Client: The target is an Hpt domain-containing protein from Parvularculaceae.

Target sequence: MTAASAIDFNHLNKYVMGDDTLRDEVLSIFVEQLGMLLEKFDPAIDDYSWKNTAHTLKGAARGVGAWDVGDLCQEAETLTGDVGNKEKARKMLLEALKRKSKDVIEAAQNVVGGREEGLINV

Starting minibinder: MKDEYEEALEEFEEAVYELLYGDIEKGKKKLKKLFKKFPDVAELMGLRYFEFAADPDADPERVSALYRLFRDYRRERRKKEKQ

Structure prediction before any mutation:
């Protein structure tokens, strides 16, 4: 049970094949992209841009083992087309997504020796 | 603009599929070319293709190669931005 961990590191370590340097760099890239994508996630944006942004973040989150973020992004993908109260639903989901993303960023920073590749340098 | 983005998306998806399930060297070559051709789209779409790491049938070595290729691309972009 990973109640304290927002990232499934058993999953991530499988695909970086035990290379801690690659793991740290992948996590650093993910954190950077997460921040950029969250800034583009506007509840009033067109359906294509909304769905594309959600799909992109979903893939990245699942790739690094951030399952909760990925699940929220999958839900976000459905908030297109003829959806009642679409903008309100998007806003509520985005608030939840930002909260989970904060947990993921903290988990990534705790692991990445962050100080070497870190967000501070960006 | 709209056509360029859709073209880039389709080409990246084809190249990633080639890397993961087809000819790995051909896939790597395609991705490197696409990073140069569509640098802004490549940056936005970067980790989107890591979704295949959630696929239990995906070959870890090929997924790792995808991670390394994108990592190398981002390193090069960051060096140029600091210049």
């Amino acid at each position: 049970m990973t109640a304290a961990s927002a990232i499934d590191f058993n999953h991530l370590n499988k695909y970086v094949m035990g290379d801690d340097t690659l793991r740290d760099e992948v996590l650093s890239i993910f954190v950077e992209q997460l921040g950029m994508l969250l800034e583009k996630f506007d509840p009033a944006i067109d359906d294509y841009s909304w769905k594309n942004t959600a799909h992109t973040l979903k893939g990245a989150a699942r790739g690094v083992g951030a399952w909760d973020v990925g699940d929220l992004c999958q839900e976000a993908e459905t908030l297109t087309g003829d959806v009642g109260n679409k903008e309100k639903a998007r806003k509520m989901l985005l608030e939840a997504l930002k909260r989970k993303s904060k947990d993921v960023i903290e988990a990534a920073q705790n692991v990445v020796g962050g100080r070497e590749e870190g967000l501070i340098n960006v | 603009m709209k056509d360029e983005y859709e073209e880039a998306l389709e080409e990246f998806e084809e190249a990633v599929y080639e890397l993961l399930y087809g000819d790995i060297e051909k896939g790597k070559k395609k991705l490197k070319k696409l990073f140069k051709k569509f640098p802004d789209v490549a940056e936005l779409m970067g980790l989107r293709y890591f979704e295949f790491a959630a696929d239990p049938d995906a070959d870890p070595e090929r997924v790792s190669a995808l991670y390394r290729l994108f990592r190398d691309y981002r390193r090069e972009r960051r060096k140029k931005e600091k210049q």

Consultant: All structures and outcomes here are computed predictions, and none is a laboratory measurement.

Client: What does Leu44→Ala in the binder's third helix do?

Consultant: Leu44 only grazes the target's Gln33, Lys40 and Thr56. With alanine, the binder is predicted to bind better, and this becomes the working design. Ala44 makes no lasting contact, while binder Leu47 gains target Thr56 and binder Arg48 loses its hydrogen bond to target Asn52. Removing bulk may let the helix settle differently.

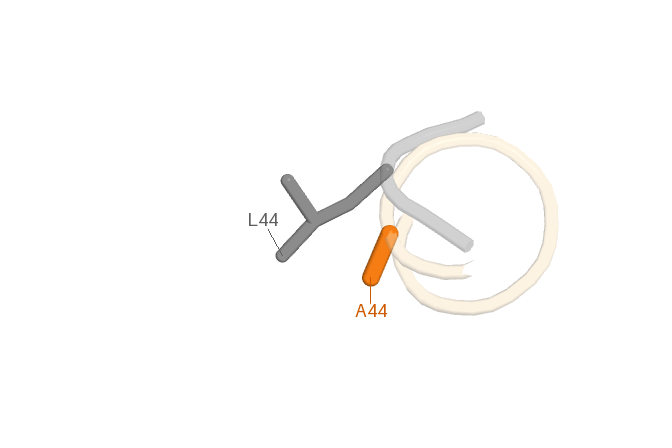
Leu44→Ala, with the old binder laid onto the new pose, in the close-up colours of gray for old side chains, orange for new and blue for target residues, though none is near enough to draw here. These views use one predicted model apiece and draw its polar contacts as dashes; the text goes by what most predictions agree on, which may be fewer bonds.

Client: What about adding Glu6→Asp, Glu13→His and Arg68→Lys?

Consultant: Neither first-helix glutamate has a steady contact. Arg68, in the fourth helix, forms a salt bridge with target Asp19 and rests on Leu22. Predicted binding is improved, so all three are kept. Asp6 hydrogen-bonds to target Tyr48, His13 stays free, and Lys68 retains Leu22 without the bridge. That bridge seems dispensable, though no single change can take the credit.

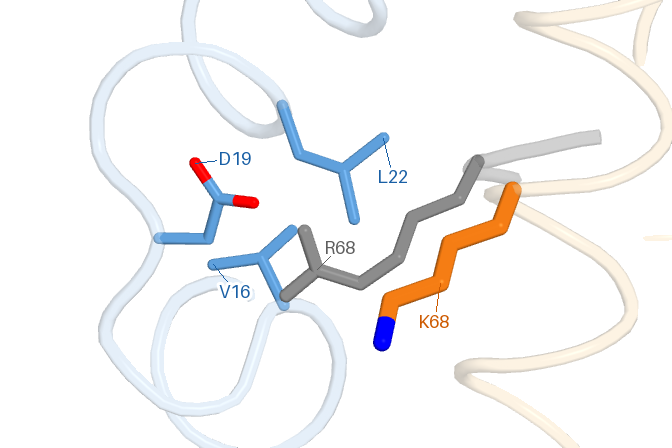
Arg68→Lys beside target Val16, Asp19 and Leu22.

Client: And Phe50→Leu with Glu51→Arg, in the third helix?

Consultant: Phe50 brushes target Val26, Gly59 and Gly63, while Glu51 lies against Gly59, with a hydrogen bond between their backbones. The pair is predicted to diminish binding sharply and is dropped. Leu50 reaches target Phe30 and Ala60, but Arg51 loses the backbone bond and the pose shifts. The lost bond may matter, although the two changes cannot be separated.

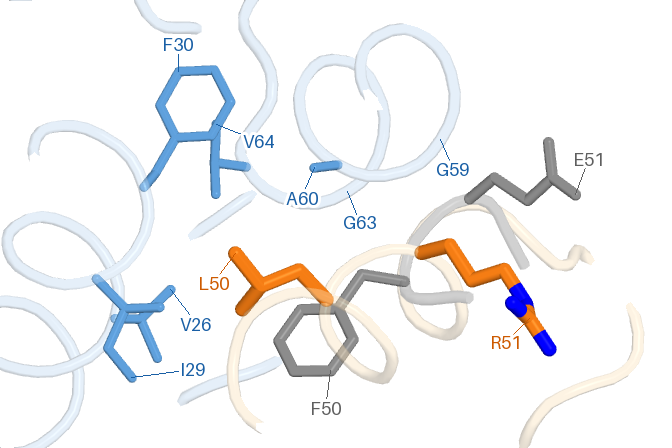
Phe50→Leu and Glu51→Arg near target Val26, Phe30, Gly59 and Ala60.

Client: How do Glu51→Gly, Ala54→Gly and Phe70→Tyr fare?

Consultant: Glu51 has its hold on target Gly59, loop residue Ala54 leans on target Arg62 and Trp67, and Phe70, in the fourth helix, covers target Ile29. This version is predicted to bind better and becomes the working design. Gly51 preserves the backbone bond, Gly54 only skims target His11, and Tyr70 still covers Ile29. Glycine may ease the close approach of two backbones, but the contacts show no clear source for the gain.

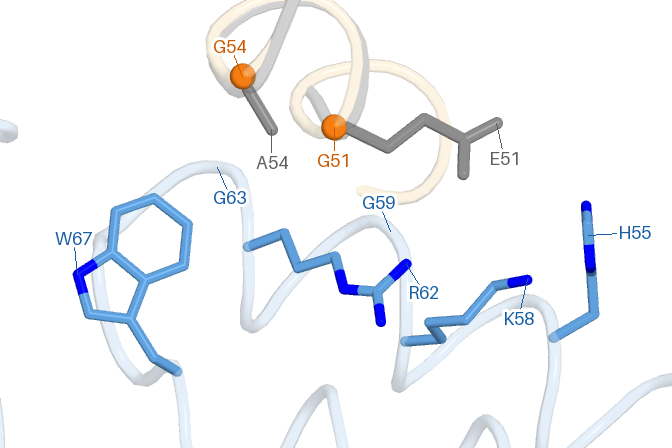
Glu51→Gly and Ala54→Gly with target Gly59, Arg62 and Trp67.

Client: Suppose we make Phe35→Gln, Tyr49→Leu and Phe50→Ile.

Consultant: Phe35, in the second helix, and Tyr49, in the third, have no steady target contact, and Phe50 has only glancing ones. Predicted binding is greatly reduced, so none is adopted. Ile50 nestles against target Val26, Ile29, Phe30, Ala60 and Gly63, while Gln35 and Leu49 stay off the target. That richer packing does not explain a loss. Perhaps Phe35 or Tyr49 supports the binder's own fold.

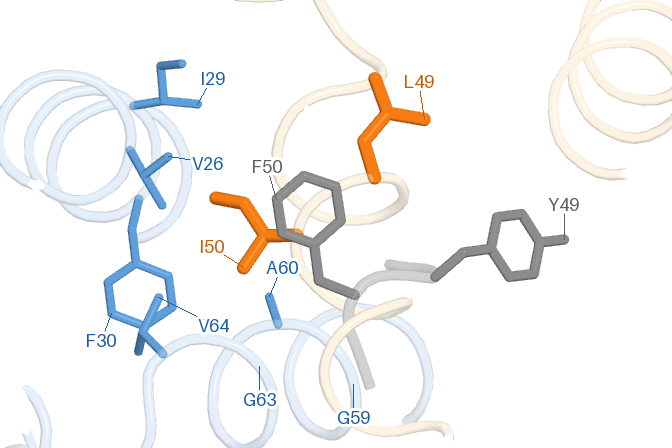
Phe50→Ile and Tyr49→Leu near target Val26, Ile29, Phe30 and Ala60.

Client: What happens with Phe35→Gln, Ala65→Val and Arg74→Leu?

Consultant: Phe35 and Ala65 make no lasting contact. Arg74, in the fourth helix, lies on target Ile29 and pairs with Glu32. The design is predicted to bind much worse and is set aside. Leu74 keeps Ile29 but cannot form the salt bridge, and the other two remain unengaged. Losing the charge pair is a plausible cost, though Gln35 now features in two large losses.

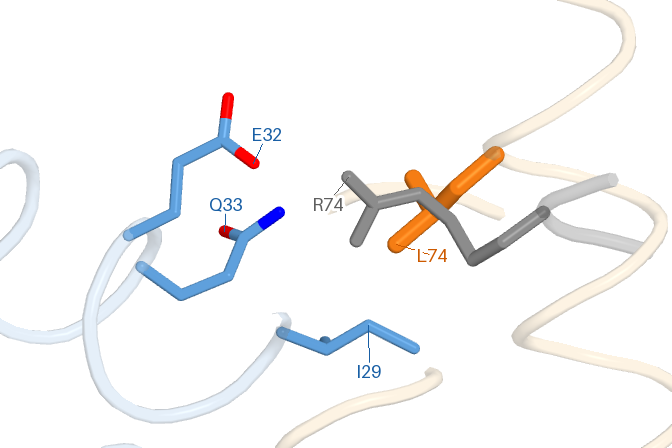
Arg74→Leu beside target Ile29, Glu32 and Gln33.

Client: How about Met45→Asn and Arg48→Leu in the third helix?

Consultant: Met45 has a backbone hydrogen bond with target Gln33. Arg48 hydrogen-bonds to target Asn52 and Thr56 in this pose, and lies along His55 and Thr56. Together the changes are predicted to diminish binding heavily, so the working design stands. Asn45 merely brushes Gln33, and Leu48 hardly reaches Thr56. Leucine is shorter and has no side-chain hydrogen-bond donor, which probably suits this polar patch poorly.

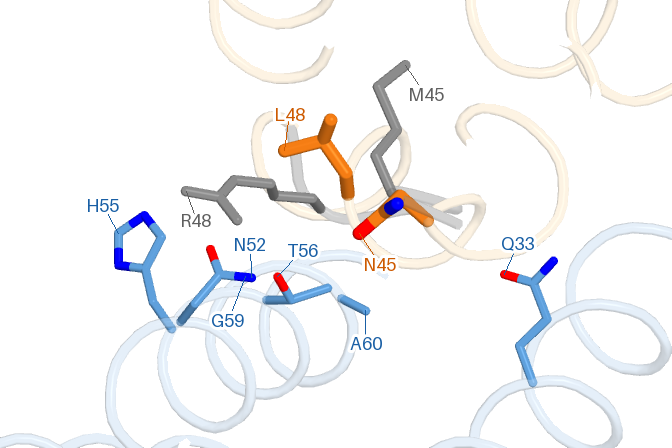
Arg48→Leu and Met45→Asn with target Gln33, Asn52, His55 and Thr56.

Client: And Phe50→Ile together with Leu66→Ala?

Consultant: Phe50 still only skims target Val26, Gly59 and Gly63, and Leu66, in the fourth helix, has no steady target contact. These are predicted to boost binding, and both join the working design. Ile50 packs against target Ile29, Phe30 and Ala60, Ala66 stays clear, and binder Glu43 and Gly46 gain backbone hydrogen bonds with target Gln33. A compact, branched side chain seems to fit this hydrophobic patch. The earlier loss with Ile50 may therefore stem from its companions, though Ala66 could also be helping here.

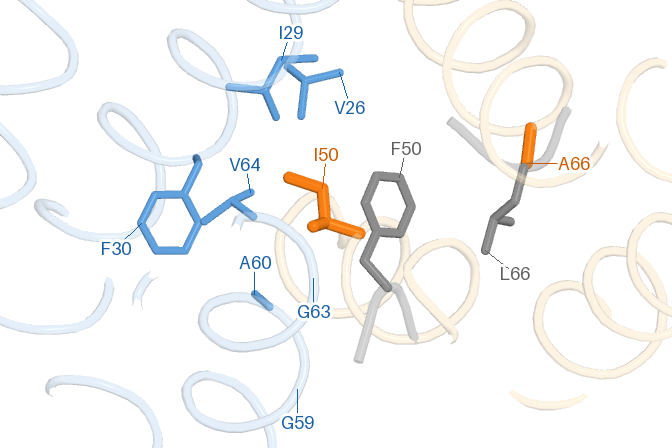
Phe50→Ile and Leu66→Ala near target Ile29, Phe30 and Ala60.

Client: What do Met45→Asn and Arg48→Leu do on this new background?

Consultant: Met45 now just grazes target Gln33, and Arg48 rests on target Thr56. Predicted binding is reduced by a wide margin, and neither is kept. Asn45 still grazes Gln33, but Leu48 has no steady contact. Backbone hydrogen bonds also vanish between binder Gly46 and target Gln33, and between binder Pro56 and target Tyr15, suggesting that the disturbance spreads along the interface.

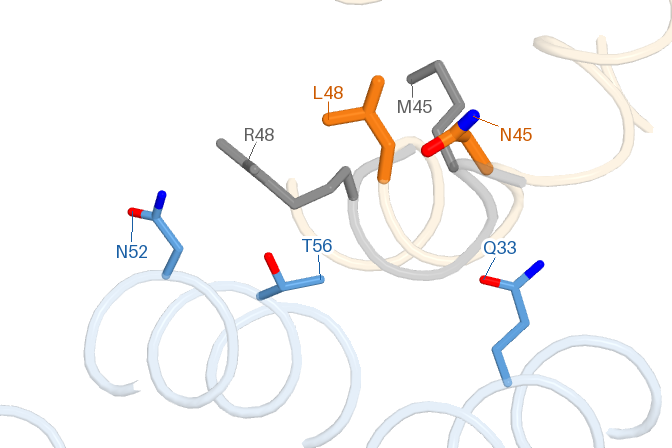
Met45→Asn and Arg48→Leu beside target Gln33, Asn52 and Thr56.

Client: What if Met45→Asn comes with Lys80→Arg?

Consultant: Met45 has that faint touch on target Gln33, and Lys80, near the binder's end, has none. This design is predicted to bind far worse and is discarded. Asn45 gains a hydrogen bond to target Thr56 and Arg80 stays free, but binder Ile50 comes off target Phe30 and Ala60. One polar bond may be poor compensation for that hydrophobic packing.

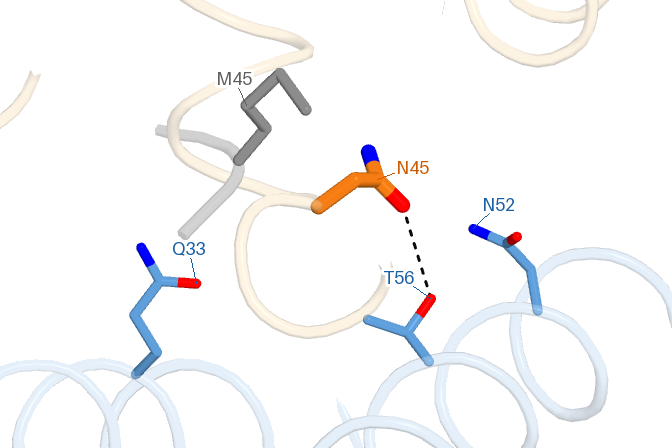
Met45→Asn with target Gln33, Asn52 and Thr56.

Client: How does the binder take Leu9→Ala, Arg48→Leu and Asp57→Glu?

Consultant: Leu9, in the first helix, and loop residue Asp57 have no regular target partner, while Arg48 sits on target Thr56. Predicted binding is reduced, and the changes are dropped. The pose shifts, bringing Leu48 against target Phe30, Gln33, Leu37 and Ala60, while binder Leu47 loses the last three. Ala9 brushes target Asn52 and Glu57 stays free. One leucine appears to displace the other, so the new contacts are largely a swap.

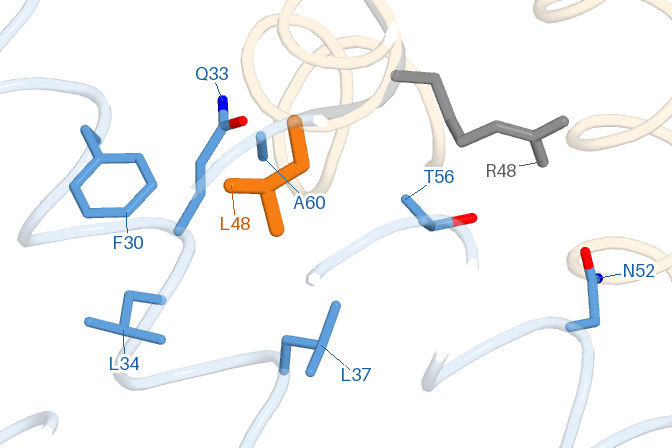
Arg48→Leu among target Phe30, Gln33, Leu37 and Ala60.

Client: And Leu34→Phe paired with Arg48→Leu?

Consultant: Binder Leu34, in the second helix, makes no steady target contact, and Arg48 lies on target Thr56. The pair is predicted to diminish binding severely and is not retained. Phe34 stays off the target, Leu48 moves onto target His55, and in the shifted pose binder Gly46 and Leu47 lose their backbone bonds with target Gln33. The third helix seems to slip from its seat.

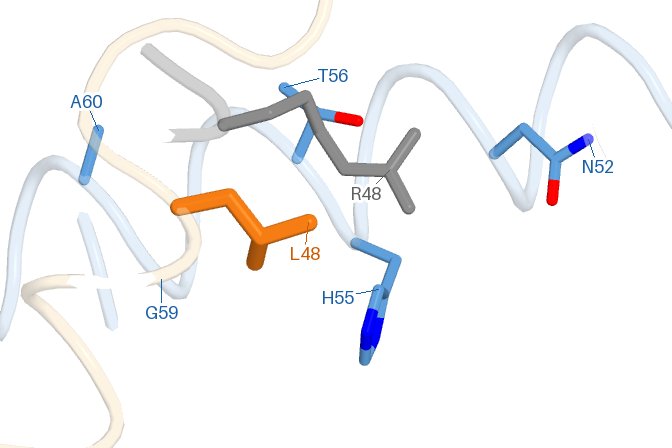
Arg48→Leu near target Asn52, His55 and Thr56.

Client: What comes of Tyr49→Leu, Tyr67→Leu and Lys79→Arg?

Consultant: Of these, only Tyr67 steadily engages the target, spanning Val16, Leu22 and Val26 from the fourth helix. The result is predicted to bind much worse, so the working design stays. Leu67 keeps Leu22 and Val26 but loses Val16, and binder Pro56 and Ser64 lose their backbone bonds with target Tyr15. Leu49 and Arg79 remain unengaged. Leucine may be too small for this hydrophobic surface, though Leu49 also appears in an earlier loss.

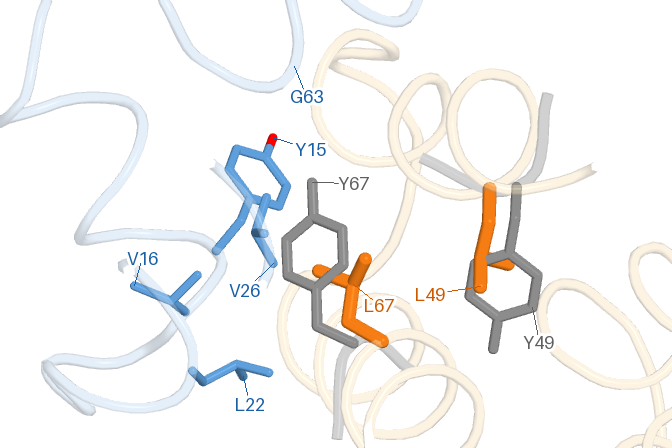
Tyr67→Leu and Tyr49→Leu with target Tyr15, Val16, Leu22 and Val26.

Client: What does Arg48→Leu do alone?

Consultant: It replaces the arginine resting on target Thr56. Predicted binding is greatly reduced, and arginine stays. Leu48 scarcely meets Thr56, binder Pro56 loses its bond to target Tyr15, and binder Ser64 leaves target Val16. This change is enough by itself for a large loss, and every design carrying it fares worse. Arginine's reach and polar tip probably help hold the binder in position.

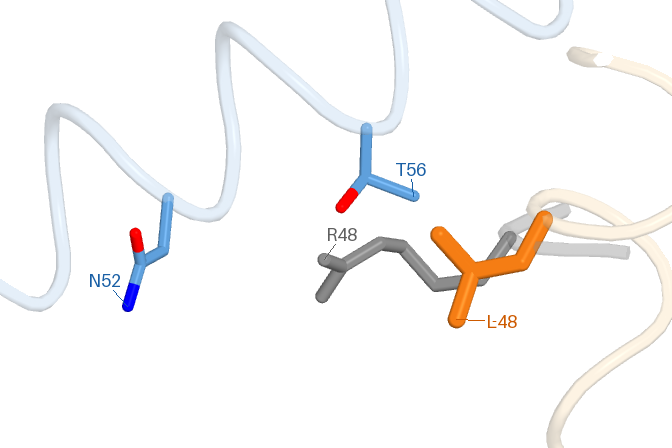
Arg48→Leu beside target Asn52 and Thr56.

Client: And Glu81→Lys, near the binder's end?

Consultant: Glu81 has no lasting contact with the target. Predicted binding is essentially unchanged, and the working design keeps glutamate. Lys81 finds no partner either, so the charge reversal is probably too remote to matter.

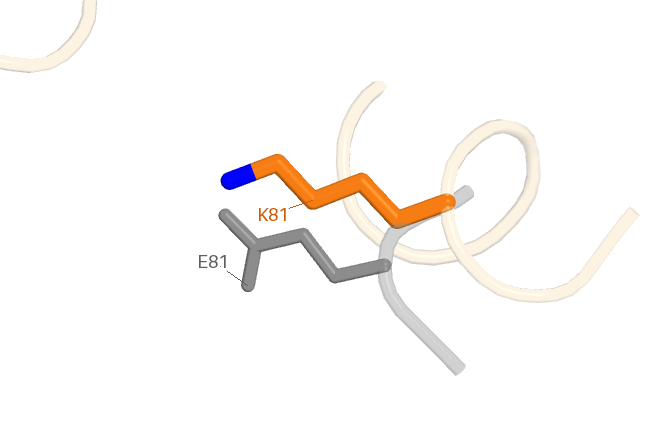
Glu81→Lys, with no target residue near enough to draw.

Client: What about combining Met45→Asn, Tyr67→Leu and Lys80→Arg?

Consultant: Met45 brushes target Gln33, Tyr67 covers target Val16, Leu22 and Val26, and Lys80 is free. The combination is predicted to bind far worse and is left out. Asn45 and Arg80 have no steady contact, and Leu67 again loses Val16, as does binder Ser64. This fits a need for a large ring at position 67, but the other two changes bring a large loss even without it.

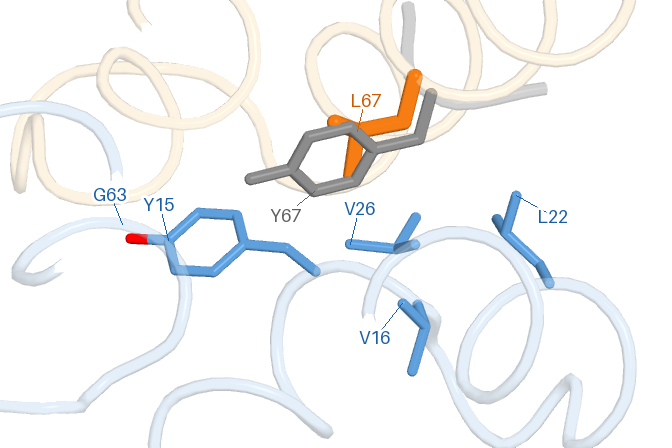
Tyr67→Leu near target Tyr15, Val16, Leu22 and Val26.

Client: How does Arg75→His in the fourth helix fare?

Consultant: In the working design, Arg75 makes only fleeting contact with target Glu25. Predicted binding is about the same, so the change is not carried forward. His75 has no steady contact, suggesting that this peripheral charge contributes little.

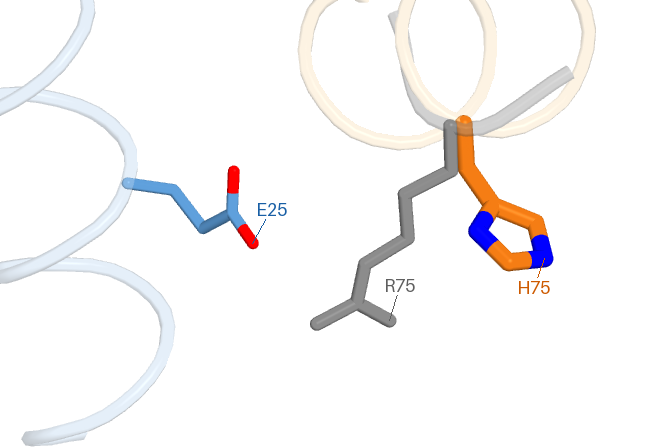
Arg75→His beside target Glu25.

Client: Which design is best overall?

Consultant: It is the working design with Glu6→Asp, Glu13→His, Leu44→Ala, Phe50→Ile, Glu51→Gly, Ala54→Gly, Leu66→Ala, Arg68→Lys and Phe70→Tyr. It is predicted to bind far better than the starting binder, and its interface is modelled with confidence.

Final sequence: MKDEYDEALEEFHEAVYELLYGDIEKGKKKLKKLFKKFPDVAEAMGLRYIGFAGDPDADPERVSAAYKLYRDYRRERRKKEKQ

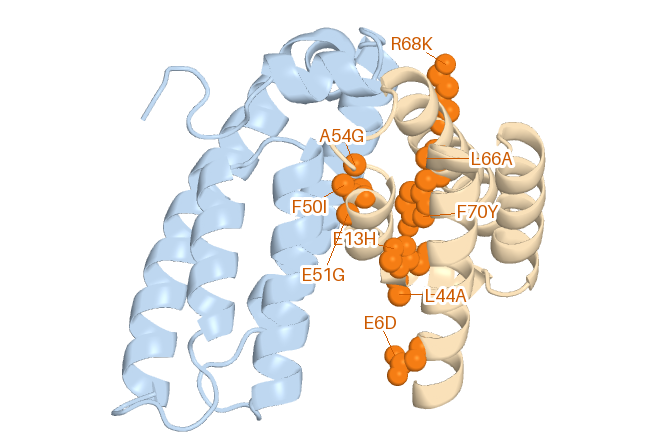
The whole final complex, with the target pale blue, the binder pale orange and side chains that differ from the start as orange spheres.

Client: So what does this target want from a binder?

Consultant: The predictions favor hydrophobic packing from the third and fourth helices, with backbone hydrogen bonds around it. In the third helix, binder Leu47 and Ile50 supply aliphatic side chains against target Phe30 and Ala60, while Glu43, Gly46 and Leu47 bond through the backbone with target Gln33. A small residue is favored at binder position 44 and arginine at 48, and glycines are accommodated at 51 and 54.

In the fourth helix, they favor a large aromatic at 67 over target Val16, Leu22 and Val26, another at 70 on target Ile29, and a long positive side chain at 74 for target Glu32. Binder Lys68 and Arg71 lie on target Leu22, while binder Pro56, Pro60, Val63 and Ser64 gather around target Tyr15. Binder positions 75 and 81 appear tolerant.

The clearest thing to avoid is leucine at binder position 48. The predictions also disfavor designs carrying Asn45, Leu67, Leu74, Gln35, Leu49 or the Leu50 and Arg51 pair, although none of these residues appears as a lone change.